Designing a helical minibinder against a DUF86 domain protein

A protein surface that mixes greasy, polar and charged side chains poses a problem of balance. A binder has to cover the nonpolar parts closely, yet any charge it buries along the way loses its water and needs a new partner. The target here, a DUF86 domain-containing protein from Micrococcales, offered such a surface, mostly on helices. All structures and binding effects below were computed, and none was measured.

Target sequence: MPSNQDRTERWLFDLAVNLDHAAELVGRGHAAYDTDLALRLAFEALCNRVGDLAKRLIAADESRFAHPIWRQAARNRDFGVHYYDRVDEQALWVTVAVSFPELRLHLEE

Starting 84-residue minibinder: SKLKKLKDFLKKQLEAIKDLAKESEAAAKIFLKFFNALQAVEELEEKIEKGEIDEEEIEESYEKLKKAAKPIAKEAEALKKALQ

Predicted structure:
């Protein structure tokens, strides 16, 4: 029977995989992102998955995932639910291109 | 309300730096800081709507968010001057 620690390690592995995929997509450049709807939808899906994983990790072990970056990441679960009609493609780009590499570094802690 | 004014301020800041953030890594990092602050304001609004937070906690959270936003705004102004 998988322990809570086993599930946490699985979620961290899944998170790393998604962050690495995001880095590959960012590497295509902002110009590709601006002109390719499929790429923008992929970024949204990645934000949702990363946010959901971060939320699960925090719920499983609040002290381990206490650094504010985890709660910041968890907020990304709701991309695509537009509280503002103006959640724009730039917020999505910056989240994936700037925030995700920072989060990736916190996996090594 | 004070919280609505802070929310509107953050939205204006995001719009003002949005195009620069496409071209400048420094501007993109500032954009992210404003966006994170806006998300925190939205989280506080949700707690208020759900009745999950009392008046003292609301005031403390508001003051922390307001205090955090000031240095971001100063950083944004300095960057805009440097790029003129």
């Amino acid at each position: 029977m998988p322990s809570n620690q086993d599930r946490t390690e699985r979620w961290l592995f899944d998170l790393a995989v998604n962050l690495d995929h995001a880095a590959e997509l960012v590497g295509r450049g902002h110009a590709a992102y601006d002109t390719d709807l499929a790429l923008r939808l992929a970024f949204e899906a990645l934000c949702n998955r990363v946010g959901d994983l971060a939320k699960r990790l925090i719920a499983a072990d609040e002290s381990r995932f206490a650094h504010p970056i985890w709660r910041q990441a968890a907020r990304n679960r709701d991309f695509g639910v537009h509280y503002y009609d103006r959640v724009d493609e730039q917020a999505l780009w910056v989240t994936v291109a700037v925030s995700f590499p920072e989060l990736r570094l916190h996996l090594e802690e | 309300s004070k919280l609505k004014k802070l929310k509107d301020f953050l939205k204006k800041q995001l719009e003002a730096i949005k195009d620069l953030a496409k071209e400048s890594e420094a501007a993109a990092k500032i954009f992210l800081k404003f966006f994170n602050a806006l998300q925190a304001v939205e989280e506080l609004e949700e707690k208020i709507e759900k009745g999950e937070i009392d008046e003292e906690e609301i005031e403390e959270s508001y003051e922390k968010l307001k205090k955090a936003a000031k240095p971001i705004a100063k950083e944004a102004e300095a960057l805009k001057k440097a790029l003129q």

The starting design engaged the target mainly through its second helix. Binder residues Phe31, Leu32 and Phe35 covered a patch that included the target's Phe79, Ala91, Val94 and Val98. Further along, Asn36 met the target's Gln72, and Gln39 and Glu43 met its Arg75. From the first helix, Lys22 rested against the target's His30. Each variant was compared with the best design so far, called the reference.

The first variant combined Leu32Lys and Ala40Lys on the second helix, and it underperformed in silico. Leu32 had lain against the target's Val94, Val98 and Ser99, while Ala40 only grazed Arg75. The variant could not be placed confidently on the target. One lysine would bring charge to a greasy patch and the other would face a like charge, so either could have been responsible.

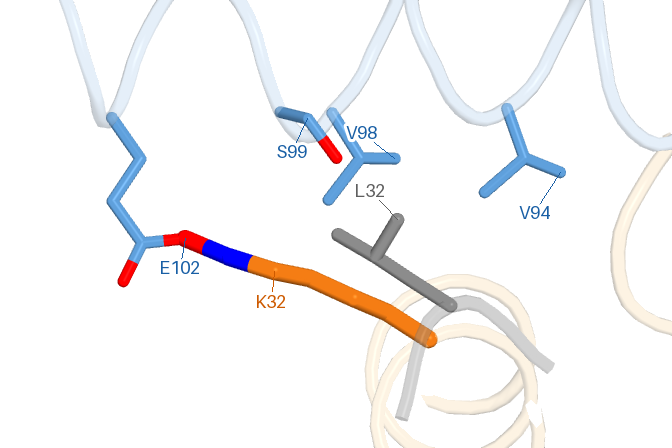
Leu32Lys beside target Val94, Val98, Ser99 and Glu102, with the old side chain in gray, the new one in orange and the target's residues in blue. Here and below, any dashes link polar atoms that lie close in one sampled model; the text goes by what most predictions agree on, which may be fewer bonds.

Lys11Gln, on the first helix, was predicted to be neutral. The lysine had no steady partner on the target, so removing its charge presumably cost little. The variant's binding pose was uncertain, and the reference stayed.

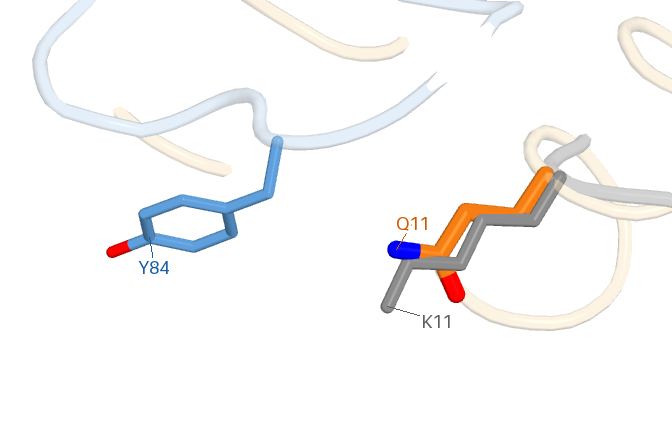
Lys11Gln near the target's Tyr84.

Lys11Phe also left the modelled interaction about unchanged. The ring reached the target's Val87, a nonpolar contact that lysine had lacked, but this brought no net gain and the substitution was not kept.

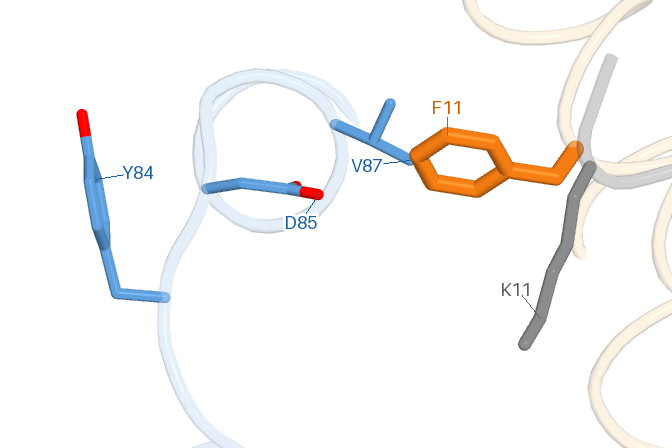
Lys11Phe with target Tyr84, Asp85 and Val87.

With Lys7Arg and Lys29Leu together, the modelled interaction got weaker. Lys7, on the first helix, had no lasting target contact, and Lys29, on the second, merely brushed the target's Val98. No reliable pose emerged, and these sparse contacts do not explain the loss.

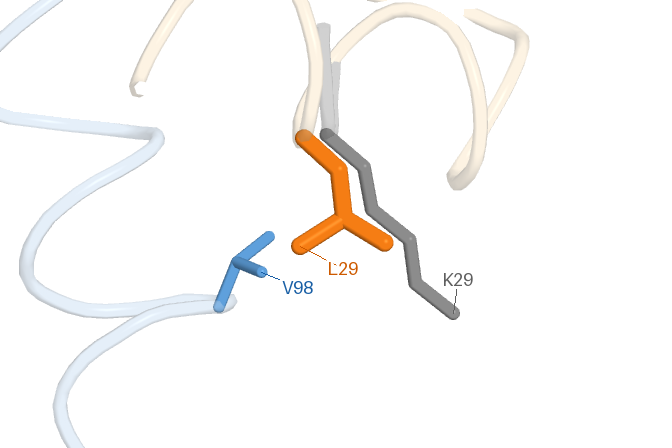
Lys29Leu next to the target's Val98.

Leu38Ile was predicted to be deleterious. This second-helix leucine had no consistent contact with the target, and the variant's placement was unclear. Isoleucine branches close to the backbone and suits helices less well than leucine, so it may have disturbed the binder's own structure.

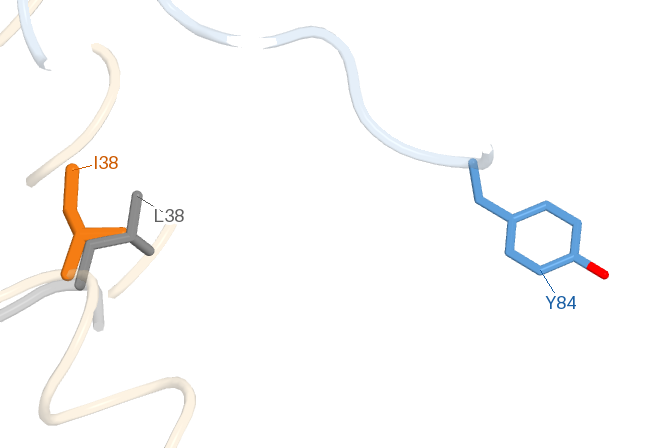
Leu38Ile near the target's Tyr84.

The pair Leu38Pro and Gln39His underperformed in silico too. Gln39 had leaned on the target's Arg75, and the model could not settle where the variant sat. Proline lacks the backbone NH that a helix uses for hydrogen bonding, which makes it a likely culprit, although the histidine's effect could not be separated.

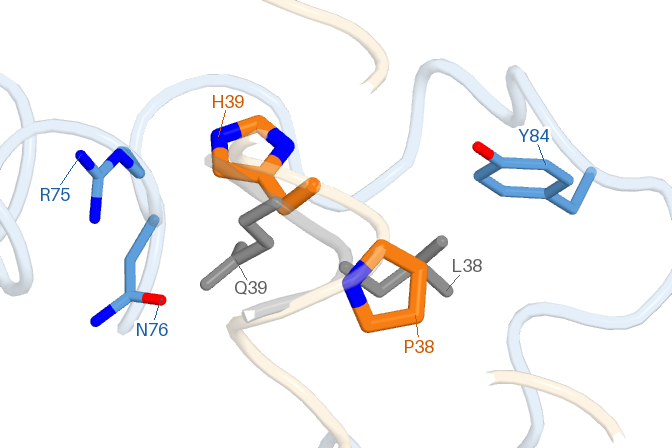
Gln39His and Leu38Pro, laid onto the earlier design's pose, with target Arg75, Asn76 and Tyr84.

Ala21Lys weakened the modelled interaction. The first-helix alanine had been just within reach of the target's Gln90, and the lysine variant had no dependable pose. There may have been too little room for a long, charged side chain.

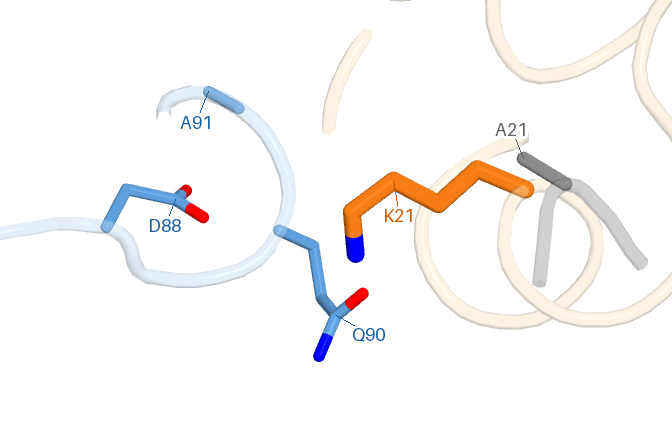
Ala21Lys with target Asp88, Gln90 and Ala91.

For Glu43Asp, the predicted effect was deleterious. Glu43 had formed a salt bridge with the target's Arg75, and after the substitution the complex was poorly defined. Aspartate keeps the charge but is one methylene shorter and less comfortable in a helix, so charge alone was apparently not enough.

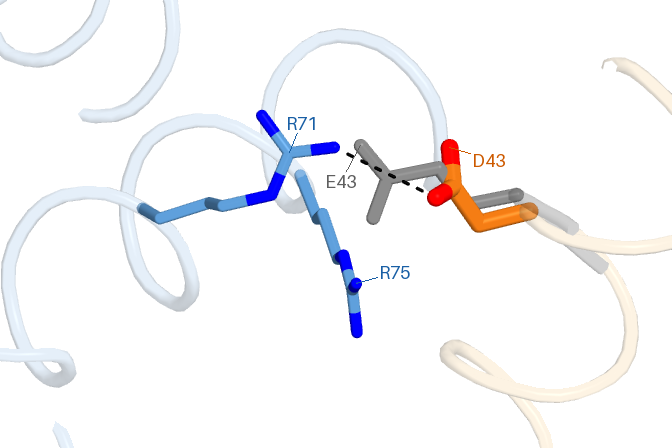
Glu43Asp facing the target's Arg71 and Arg75.

Ala40Glu made the modelled interaction stronger. Where alanine had only skimmed the target's Arg75, glutamate formed a salt bridge with Arg71. It sat one helical turn from the binder's Glu43, so two acids now faced two arginines, which probably explains the gain. This variant became the reference. In it, Glu43 paired with both arginines and Gln39 hydrogen-bonded to Arg75.

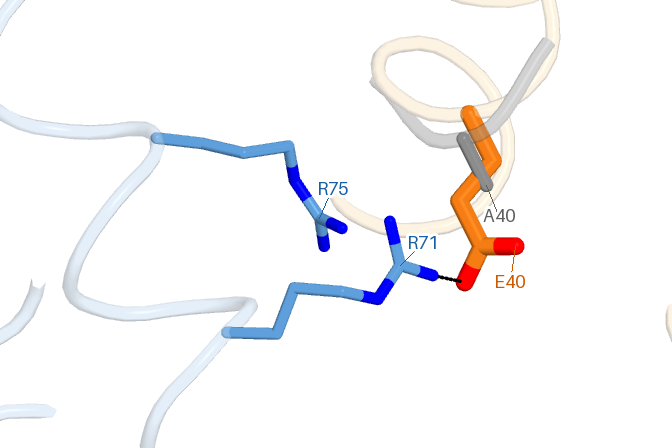
Ala40Glu facing the target's Arg71 and Arg75.

Combining Phe31Leu with Gln39Asn was predicted to be strongly deleterious. Phe31 had spanned the target's Gln90, Ala91 and Val94, and Gln39 had held its hydrogen bond to Arg75. No convincing pose remained. Both replacements were smaller, so lost nonpolar coverage, lost polar reach or both may have mattered.

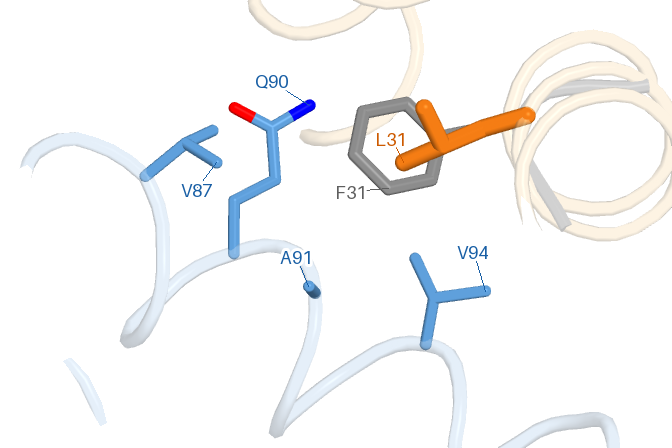
Phe31Leu with target Val87, Gln90, Ala91 and Val94.

A variant carrying Ala28Lys and Glu43Trp underperformed by a wide margin in silico. Ala28, on the second helix, had lightly touched the target's Val94 and Val98, while Glu43 had bridged Arg71 and Arg75. The variant's position was unresolved. Lysine may have crowded the valines, and tryptophan could not replace the acid's salt bridges, but neither was tested alone.

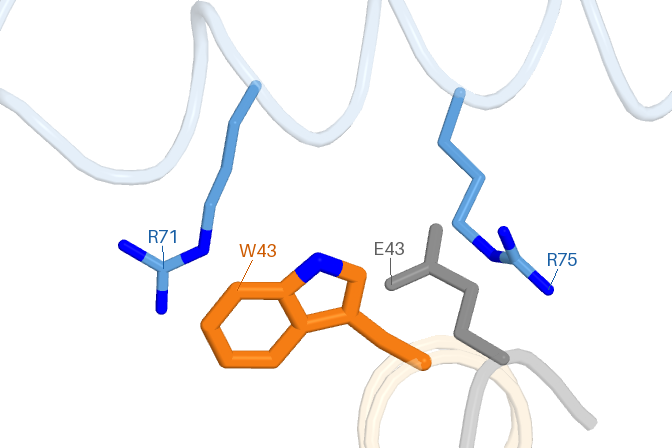
Glu43Trp beside the target's Arg71 and Arg75.

Phe31Leu was then paired with Glu40Asp, and the modelled interaction got much weaker. These substitutions shrank the side chain covering the target's Gln90, Ala91 and Val94 and shortened the acid that reached Arg71, leaving no trustworthy pose. Both variants containing Leu31 had now fared badly, which cast suspicion on it without isolating its effect.

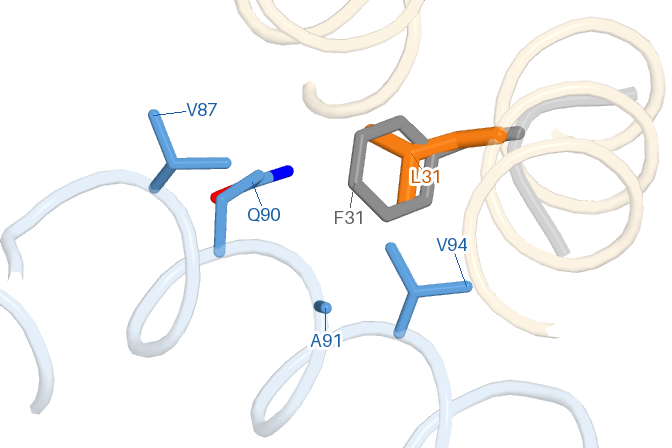
Phe31Leu among the target's Val87, Gln90, Ala91 and Val94.

Glu43Pro on its own was strongly deleterious in the prediction. It removed the carboxylate that had paired with the target's Arg71 and Arg75, and the binder could no longer be located with confidence. Proline may also have distorted the helix. Taken with the aspartate and tryptophan variants, this suggested that position 43 needed a long acidic side chain.

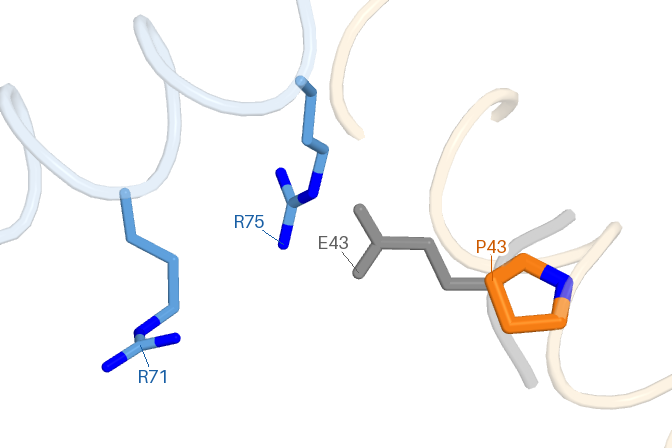
Glu43Pro opposite the target's Arg71 and Arg75.

Lys11Arg outperformed the reference in silico and was carried forward alongside Glu40. Neither the lysine nor the arginine held a steady contact with the target, so the contacts do not account for the improvement.

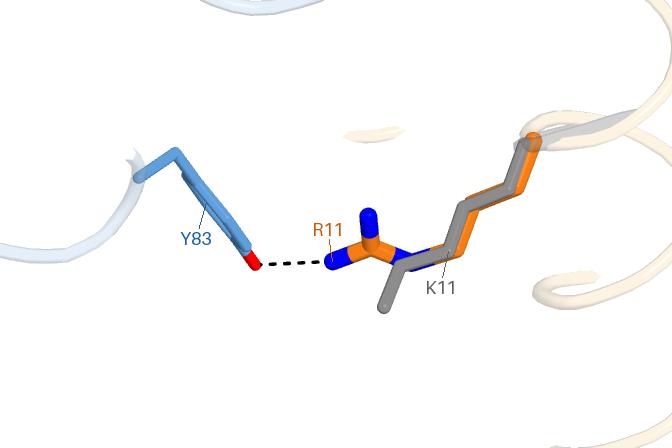
Lys11Arg near the target's Tyr83.

Lys18Val and Phe35Trp were introduced together, and the modelled interaction became much stronger. On the first helix, Lys18 had lain along the target's Arg86, Val87 and Gln90, and valine kept the contacts with Arg86 and Gln90. On the second, tryptophan retained phenylalanine's contacts with the target's Phe79 and Ala91 and added Val87. Elsewhere, the binder's Phe31 also reached Val87, and its Asp19 gained a salt bridge with Arg86.

The larger ring plausibly filled the nonpolar patch more completely, while removing the lysine may have relieved repulsion from the target's Arg86. The credit could not be divided between the two substitutions, and both entered the new reference.

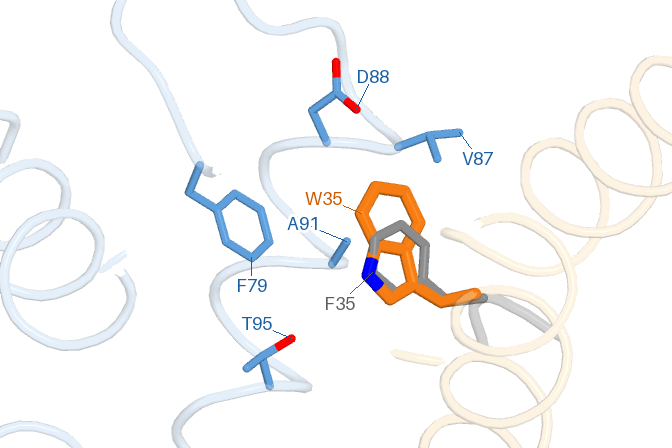
Phe35Trp with target Phe79, Val87, Asp88, Ala91 and Thr95.

Lys29Arg was predicted to be neutral. The arginine lay more fully against the target's Val98 than lysine had, and the binder's Arg11 formed salt bridges with the target's Asp85 and Asp88. These extra contacts produced no overall advantage, so the substitution was left out.

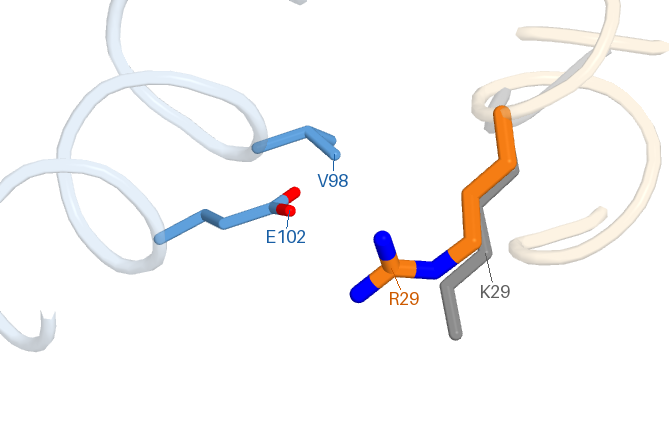
Lys29Arg beside the target's Val98 and Glu102.

The best design overall therefore carried Lys11Arg, Lys18Val, Phe35Trp and Ala40Glu. It far outperformed the starting design in silico, and its interface was predicted with confidence.

Final sequence: SKLKKLKDFLRKQLEAIVDLAKESEAAAKIFLKFWNALQEVEELEEKIEKGEIDEEEIEESYEKLKKAAKPIAKEAEALKKALQ

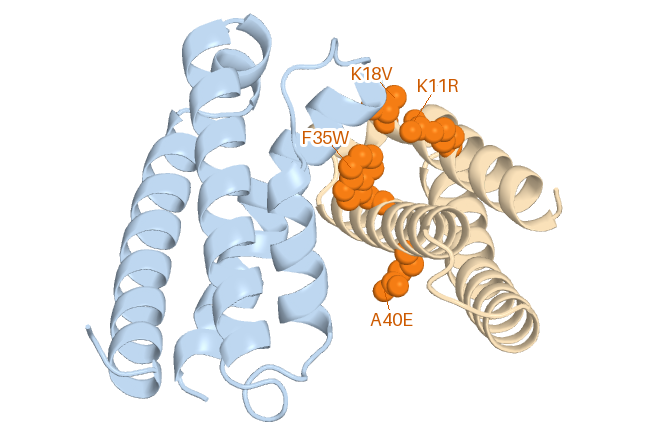
The whole final complex, with the target in pale blue, the binder in pale orange and the side chains that differ from the start as orange spheres.

For this target, the predictions favored a nonpolar center flanked by acids. On the binder's second helix, Phe31 and Trp35 laid large rings across the target's Phe79, Val87, Gln90, Ala91 and Val94, while Leu32 covered Val94, Val98 and Ser99. Glutamates at binder positions 40 and 43 each paired with the target's Arg71 and Arg75, with Asn36 and Gln39 making polar neighbors for Gln72 and Arg75. On the first helix, Leu14 and Glu15 met the target's Val87, Val18 and Asp19 met Arg86, Ala21 made a backbone hydrogen bond to Gln90, and Lys22 met His30. Arginine was preferred at binder position 11 for reasons that remained unclear.

The predictions disfavored shortening or removing the acid at binder position 43, putting lysine at 21, isoleucine at 38, or proline within the second helix. Less certainly, because these came in pairs, they argued against lysine at 28, 32 or 40, smaller side chains at 31 or 39, and aspartate at 40. What they favored most was broad aromatic coverage of the greasy patch, with acids long enough to reach the arginines around it.